Substitutions in a minibinder against a DUF559 domain

The target was a DUF559 domain-containing protein from the Parcubacteria group.

Target sequence: MTDLYNKKEYTFIRRKLRKETPKGEQILWQKLRRKTLGCKFRRQYGIGKYVVDFYCQELRLAIEVDGITHEDKADYEKERNQFLKCKNIKVLHFRSEEIFYNLDNLVEGLYNLCEELKTKL

Starting binder sequence: EEDIIYYYFGGLALSEADLKEILKEEGLPFNPKSALELVDLLTDDVIDSIVSYILEGKAEPFGFKESFDKEELNKESLKKEIKENLKHFKELN

Here is the predicted structure of the unmutated complex.
Amino acid sequence: MTDLYNKKEYTFIRRKLRKETPKGEQILWQKLRRKTLGCKFRRQYGIGKYVVDFYCQELRLAIEVDGITHEDKADYEKERNQFLKCKNIKVLHFRSEEIFYNLDNLVEGLYNLCEELKTKL
Amino acid sequence: EEDIIYYYFGGLALSEADLKEILKEEGLPFNPKSALELVDLLTDDVIDSIVSYILEGKAEPFGFKESFDKEELNKESLKKEIKENLKHFKELN
């Protein structure tokens, strides 16, 4: 009843949450929340053993802010991206700098992408 | 401060400490050996307890409450969102 060999996969759902000052992630969330772009995004969404910053189930669209770290984690990010691709999940990566200094254009582009993806449903 | 272990159910992240307390109040064991068993323990009664914890401020799920308008932050909407998150979580896992 208890443990099967999938324990390790579910253990990776456990993550330390960051408690830092507002970041690009929090700024972008204000533009995504409450279906502001016409679709429902959820924050800190678990997919397999990974957690993405934002996820829209309707569009199968994940968004990452500053998700890429240094080269010593490059293999992990490669595996993560391959896993999400195998789940037919599109992943967008944004840097906080783009959010800080180009937010209006970023949000307009994201809105247009979301509308495009909706027409393919 | 120390690392806090969270369990993610799609868009809902509950700390291990919160889950332990909620399950204890429902008379259910918290067995960290299987995350699938944790999902199975999320019966309607447990979900009602999770909703109560969130509304009373006893659990602070990361970003979860920010998904709601203030007037939509209530028992019915939280329970619906948790059930939808669990449905989507099961479909992806």

All structures and binding outcomes here are predictions from modeled interfaces, not measurements.

The first variant combined G10T, D69N and E81Q. The binder's loop residue G10 had shared a backbone hydrogen bond with target G46, D69 had formed a salt bridge with target R34, and E81 had paired with target K40 and R42. Relative to the starting sequence, the set weakened the predicted association, and no reliable pose emerged. Losing negative charge beside basic residues could have been responsible, as could crowding at position 10.

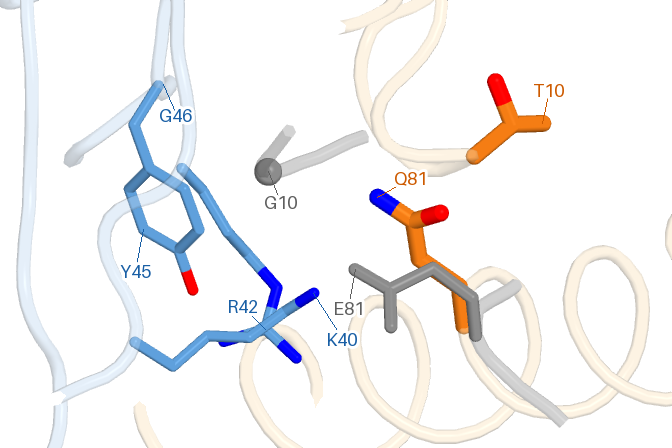
E81Q and G10T overlaid on the parent pose near target K40, R42 and G46, with old side chains gray, new ones orange and target residues blue. Only one of the repeated predictions is pictured each time, with dashes for its possible hydrogen bonds; a bond that most other predictions lack is treated as absent in the text.

Next came I5V, K70H and E81A. I5, in the binder's first strand, had rested against target R14, K70 had no lasting partner, and E81 had its salt bridges. With these substitutions, the binder was predicted to hold the target less firmly. Its placement was uncertain, but removal of the E81 carboxylate was a suspect shared with the previous variant.

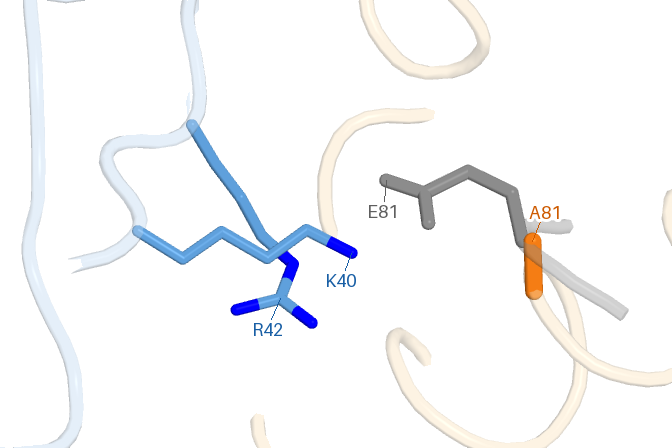
E81A beside target K40 and R42.

G10E, E66P and F68Y all fell in binder loops. G10 had bonded to target G46, E66 had lain against target W29 and paired with R43, and F68 had grazed target R34. Our model estimated that the trio diminished binding, and it offered no dependable structure. Replacing glycine or introducing proline restricts the backbone, so either might have distorted a loop.

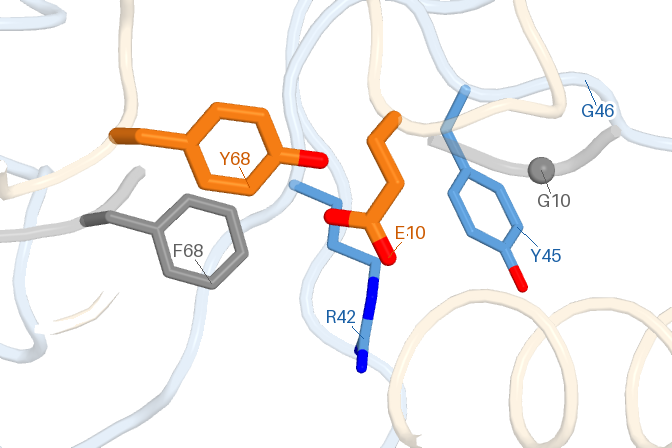
G10E and F68Y overlaid on the parent pose near target R42, Y45 and G46.

L92K was tested alone. L92, late in the binder's fourth helix, had nestled against target I47 while its backbone hydrogen-bonded to target K87. The substitution weakened the predicted association and left the pose unresolved. A charged lysine was probably a poor replacement for a hydrophobic side chain covering an isoleucine.

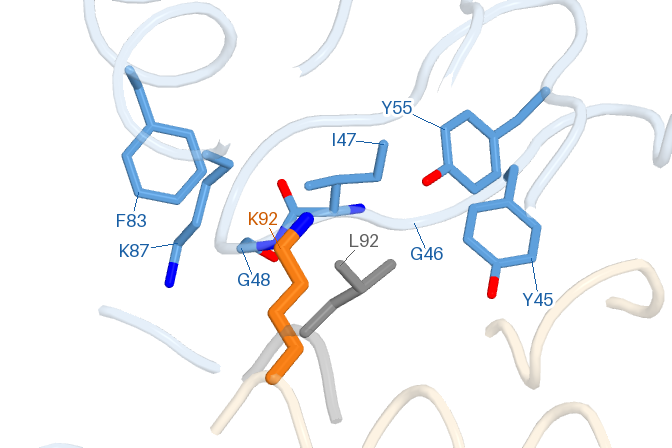
L92K overlaid on the parent pose near target I47, Y55 and K87.

E66Q neutralized the glutamate that had met target W29 and R43. With it, the modeled binder held the target about as firmly, and the parent sequence was retained. Q66 only brushed those residues, and the pose shifted. Binder Y8 and N93 lost contacts with target R15 and G48, while binder S67, D69 and E71 gained polar contacts with target R43, R33 and R34, respectively. These gains may have offset the lost salt bridge.

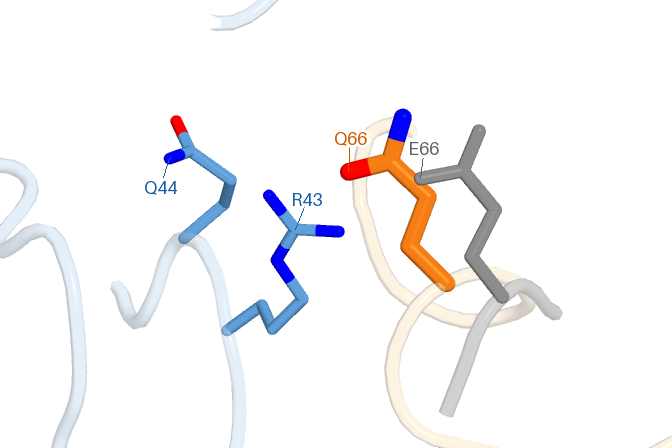
E66Q near target R43 and Q44, with the parent binder overlaid on the new pose.

I4T, K33E and S34D followed. Binder I4 had lightly touched target R15 and L17, K33 had skimmed target D3, and S34 had no regular contact. Our model estimated that they diminished binding, and it could not place the binder with confidence. Such sparse original contacts did little to explain the loss.

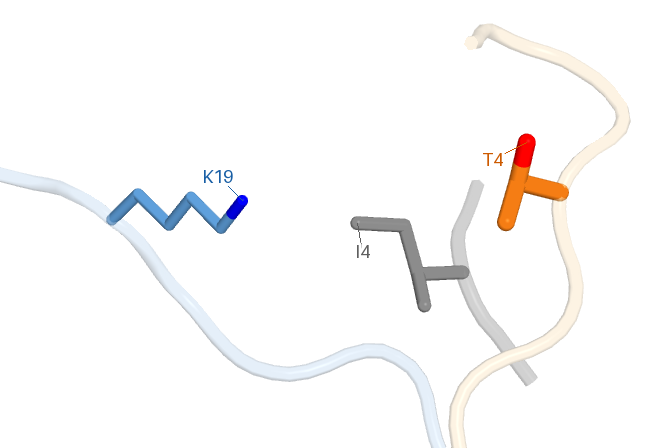
I4T overlaid on the parent pose near target K19.

Another variant carried I5F, E66Y and F68D, replacing the residue against target R14, the partner of target W29 and R43, and a marginal neighbor of target R34. Relative to the parent sequence, the predicted association weakened, with no trustworthy pose. Since E66Q had been tolerated, lost charge at position 66 seemed an incomplete explanation. Added bulk or the removal of F68 might have mattered.

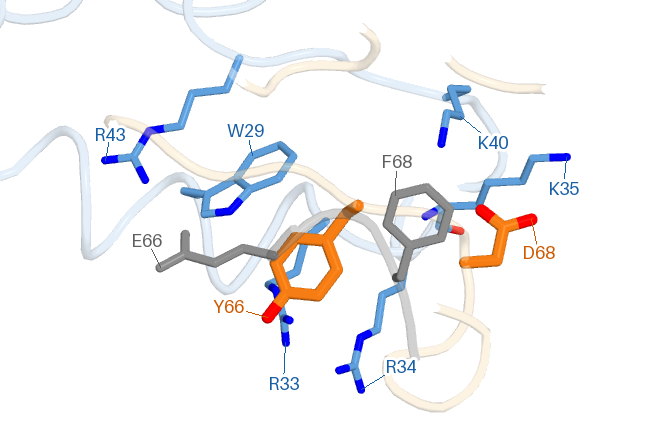
E66Y and F68D overlaid on the parent pose near target W29, R34 and R43.

I5D and Y8T, in the first strand, were joined by E66V. I5 had contacted target R14, Y8 had lain across target I13, R15 and V51, and E66 had met target W29 and R43. The binder was predicted to hold the target less firmly, and its position was unsettled. The smaller, polar strand residues plausibly gave up useful packing, though their effects could not be separated from that of E66V.

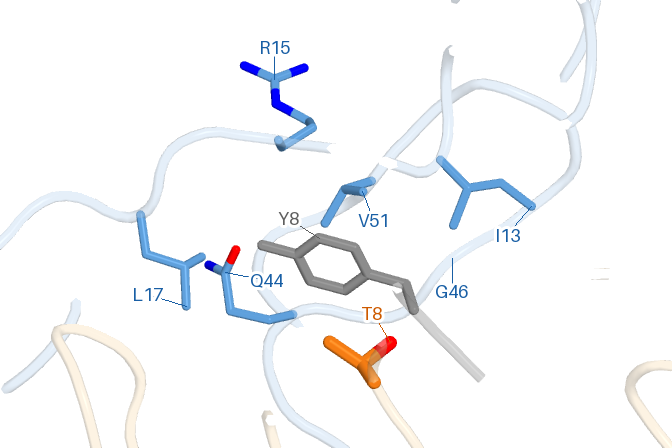
Y8T overlaid on the parent pose near target I13, R15 and V51.

Y8F, S67D and E81R altered that same tyrosine, a loop serine at the fringe of target W29 and K40, and the glutamate paired with target K40 and R42. Our model estimated that they diminished binding, again without a credible pose. Arginine at position 81 would be expected to repel its basic neighbors, so the result said little about Y8F alone.

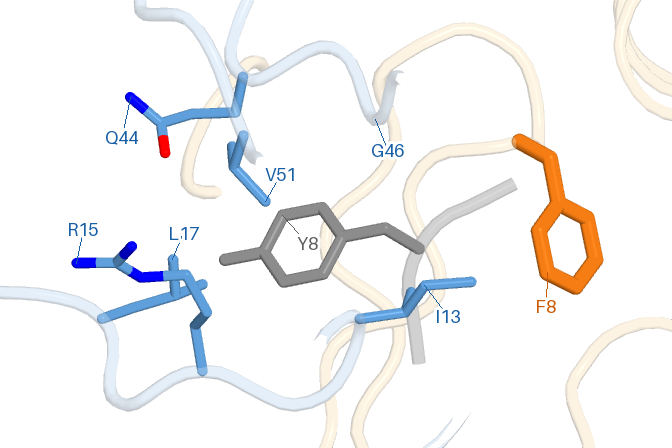
Y8F overlaid on the parent pose near target I13, R15 and V51.

D3E, A35Y and N93Q were spread along the binder. D3 had no consistent contact, A35 in the second helix had touched target Y10, and the terminal N93 had hydrogen-bonded to the backbone of target G48. Together they greatly strengthened the predicted association, and this variant became the parent sequence. In a shifted pose, E3 brushed target R15 and K16, and Y35 lay against target Y10 and T11. Q93 rested on target Y5, with its backbone bonded to target K87. The longer side chains may have reached more surface, but none could be credited individually.

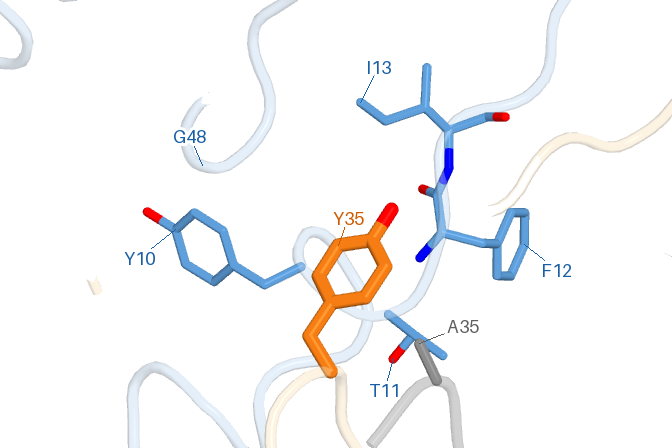
A35Y beside target Y10, T11 and F12.

Y8M was made on this new parent, in which Y8 had covered target I13, G46 and V51 and hydrogen-bonded to R15. With methionine, the modeled binder held the target less firmly. M8 found no steady partner and the pose moved, costing binder H88 its contacts with target Y55 and R60, and binder L92 its bond to target K87. Tyrosine, with its broad ring and hydroxyl, apparently helped seat the whole binder.

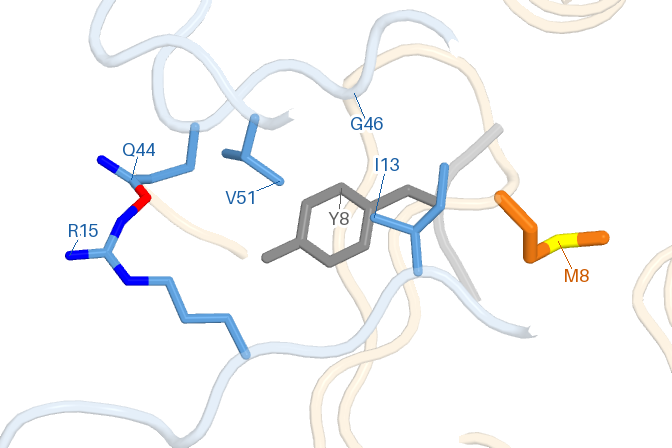
Y8M near target I13, R15, G46 and V51.

Y8L, G10L and Q93A replaced that tyrosine, the glycine bonded to target G46, and the glutamine beside target Y5 and K87. Our model estimated that they sharply diminished binding, and no pose was convincing. This fit a preference for tyrosine at position 8 and glycine at position 10, although glycine was never replaced alone.

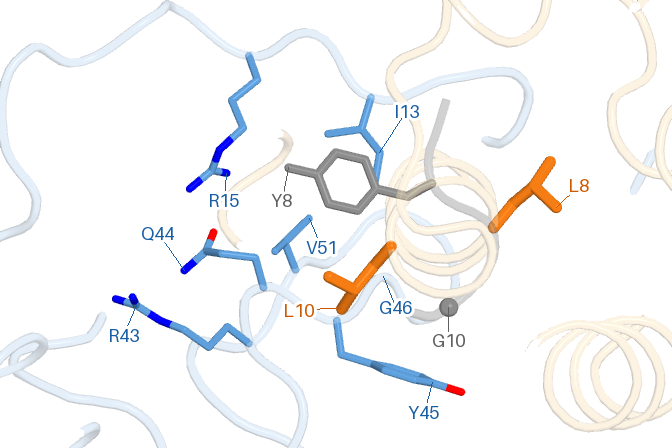
Y8L and G10L overlaid on the parent pose near target I13, G46 and V51.

Then came S34D, S67F and Q93E. S34 had lacked a steady contact, S67 had touched target R42 and bonded through its backbone to K40, and Q93 had met target Y5 and K87. Relative to the parent sequence, they weakened the predicted association. The pose shifted, with D34 grazing target Y10 and F67 lying on target R43 and Q44, its backbone now bonded to R42. E93 lost its hold, and binder H88 traded contact with target R60 for a hydrogen bond to Q57. The rearranged contacts perhaps failed to make up for those lost at the terminus.

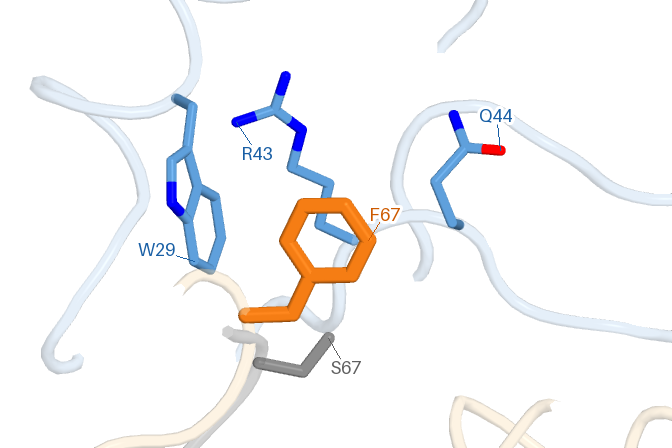
S67F near target W29, R43 and Q44, with the parent binder overlaid on the new pose.

E66R reversed the charge of a residue that by then only brushed target W29 and R43. With it, the binder was predicted to hold the target far less firmly, and no dependable pose remained. Given the tolerance for glutamine, a long cation near target R43 was a likelier cause than the missing acid.

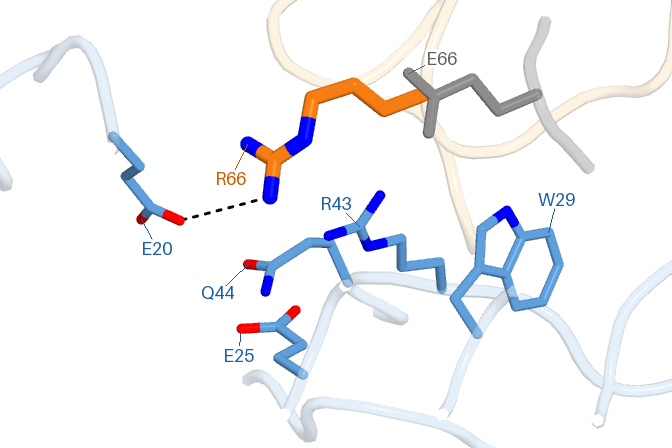
E66R near target E25, W29 and R43.

N85R changed a fourth-helix residue that had only slight contact with target Y45 and Q57. Our model estimated that it greatly diminished binding, leaving the placement uncertain. N85 had hydrogen-bonded to target R42 in the starting design, so arginine may have brought bulk and positive charge too close to that basic patch.

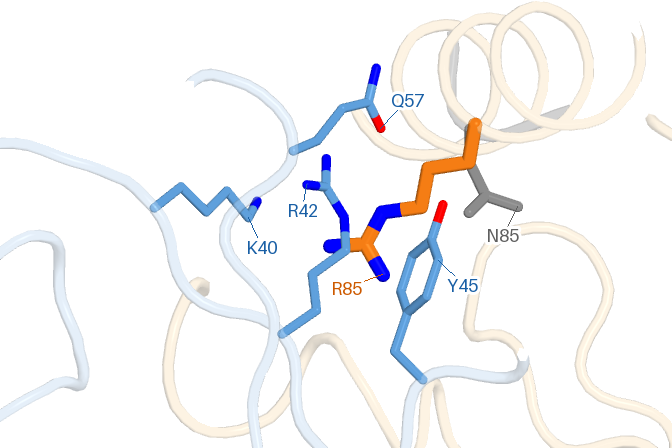
N85R overlaid on the parent pose near target K40, R42, Y45 and Q57.

Y35S removed the binder ring that had lain against target Y10 and T11. Relative to the parent sequence, it strengthened the predicted association and was carried forward. S35 hydrogen-bonded to target T11, suggesting that a well-placed polar group could serve here without a large ring.

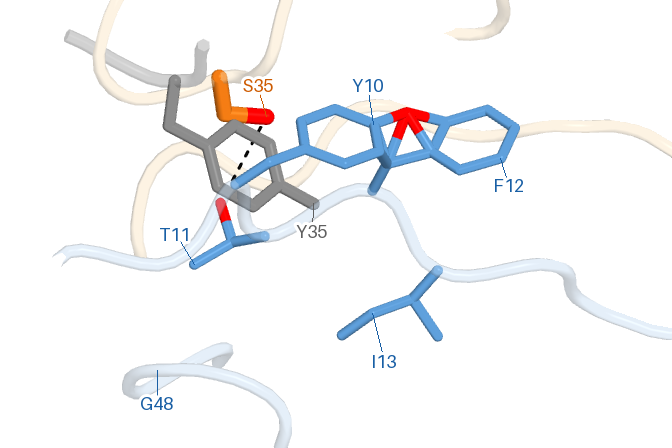
Y35S beside target Y10 and T11.

S35Y, V39A and K70E restored the tyrosine in place of the serine bonded to target T11 and changed two residues without steady target contacts. With them, the modeled binder held the target more firmly, and this became the parent sequence. Y35 lay on target Y10 and T11 and now hydrogen-bonded to the T11 backbone, while A39 and E70 remained unengaged. Binder E81 and E84 gained salt bridges to target K40 and R42, respectively, and H88 gained contact with target Y45. Binder S67 and E72 both let go of target K40. Because serine had outperformed tyrosine before, V39A, K70E or both probably helped indirectly, perhaps through helix packing or overall charge.

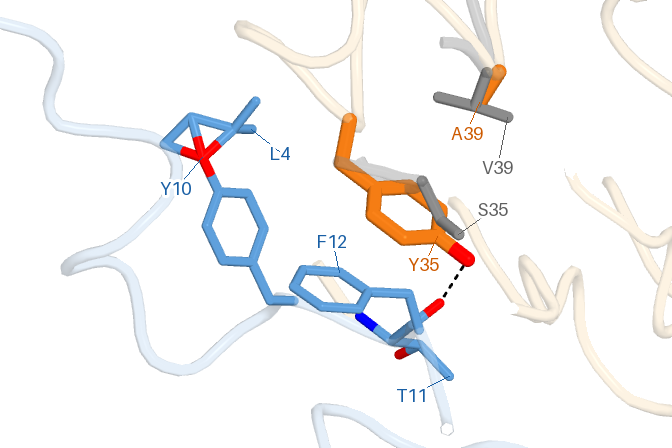
S35Y and V39A near target L4, Y10 and T11.

K33D replaced a binder loop lysine that had skimmed target T2. Our model estimated that it sharply diminished binding. D33 made no lasting contact, and binder E3 gained one with target K16, which did not explain so large a loss. K33E had also appeared in a variant predicted to bind less well, so extra acid was not helpful everywhere.

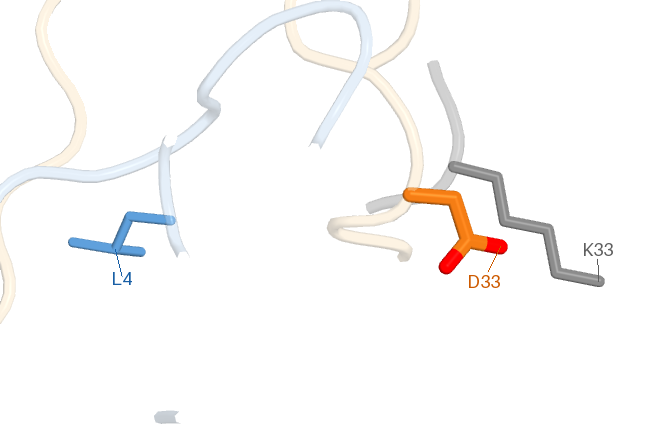
K33D near target L4.

The best design overall carried D3E, A35Y, V39A, K70E and N93Q. It had a confidently modeled interface and was predicted to bind far better than the starting sequence.

Final binder sequence: EEEIIYYYFGGLALSEADLKEILKEEGLPFNPKSYLELADLLTDDVIDSIVSYILEGKAEPFGFKESFDEEELNKESLKKEIKENLKHFKELQ

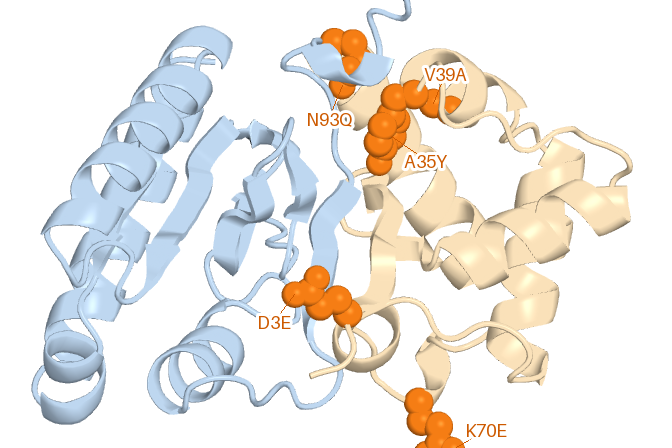
The final complex, with the target pale blue, the binder pale orange and side chains that differ from the start as orange spheres.

Against this target, the predictions favored a binder strand that paired with the target backbone, through I4 to target R15 and Y6 to target I13, with I5 and Y7 against target F12. They favored tyrosine at binder position 8, over target I13, G46 and V51, and probably glycine at position 10 for the backbone bond to target G46. Position 35 suited serine or tyrosine, each able to hydrogen-bond to target T11. Acidic side chains fitted at position 69, facing target R33 and R34, and at positions 81 and 84, facing target K40 and R42. Binder F62 lay against target R15 and Q44, H88 sat among target Y45, Y55 and Q57, and a hydrophobic L92 covered target I47. The predictions argued against arginine at binder positions 66 and 85, lysine at 92, methionine at 8 and aspartate at 33, and, less conclusively, against replacing G10 or E81.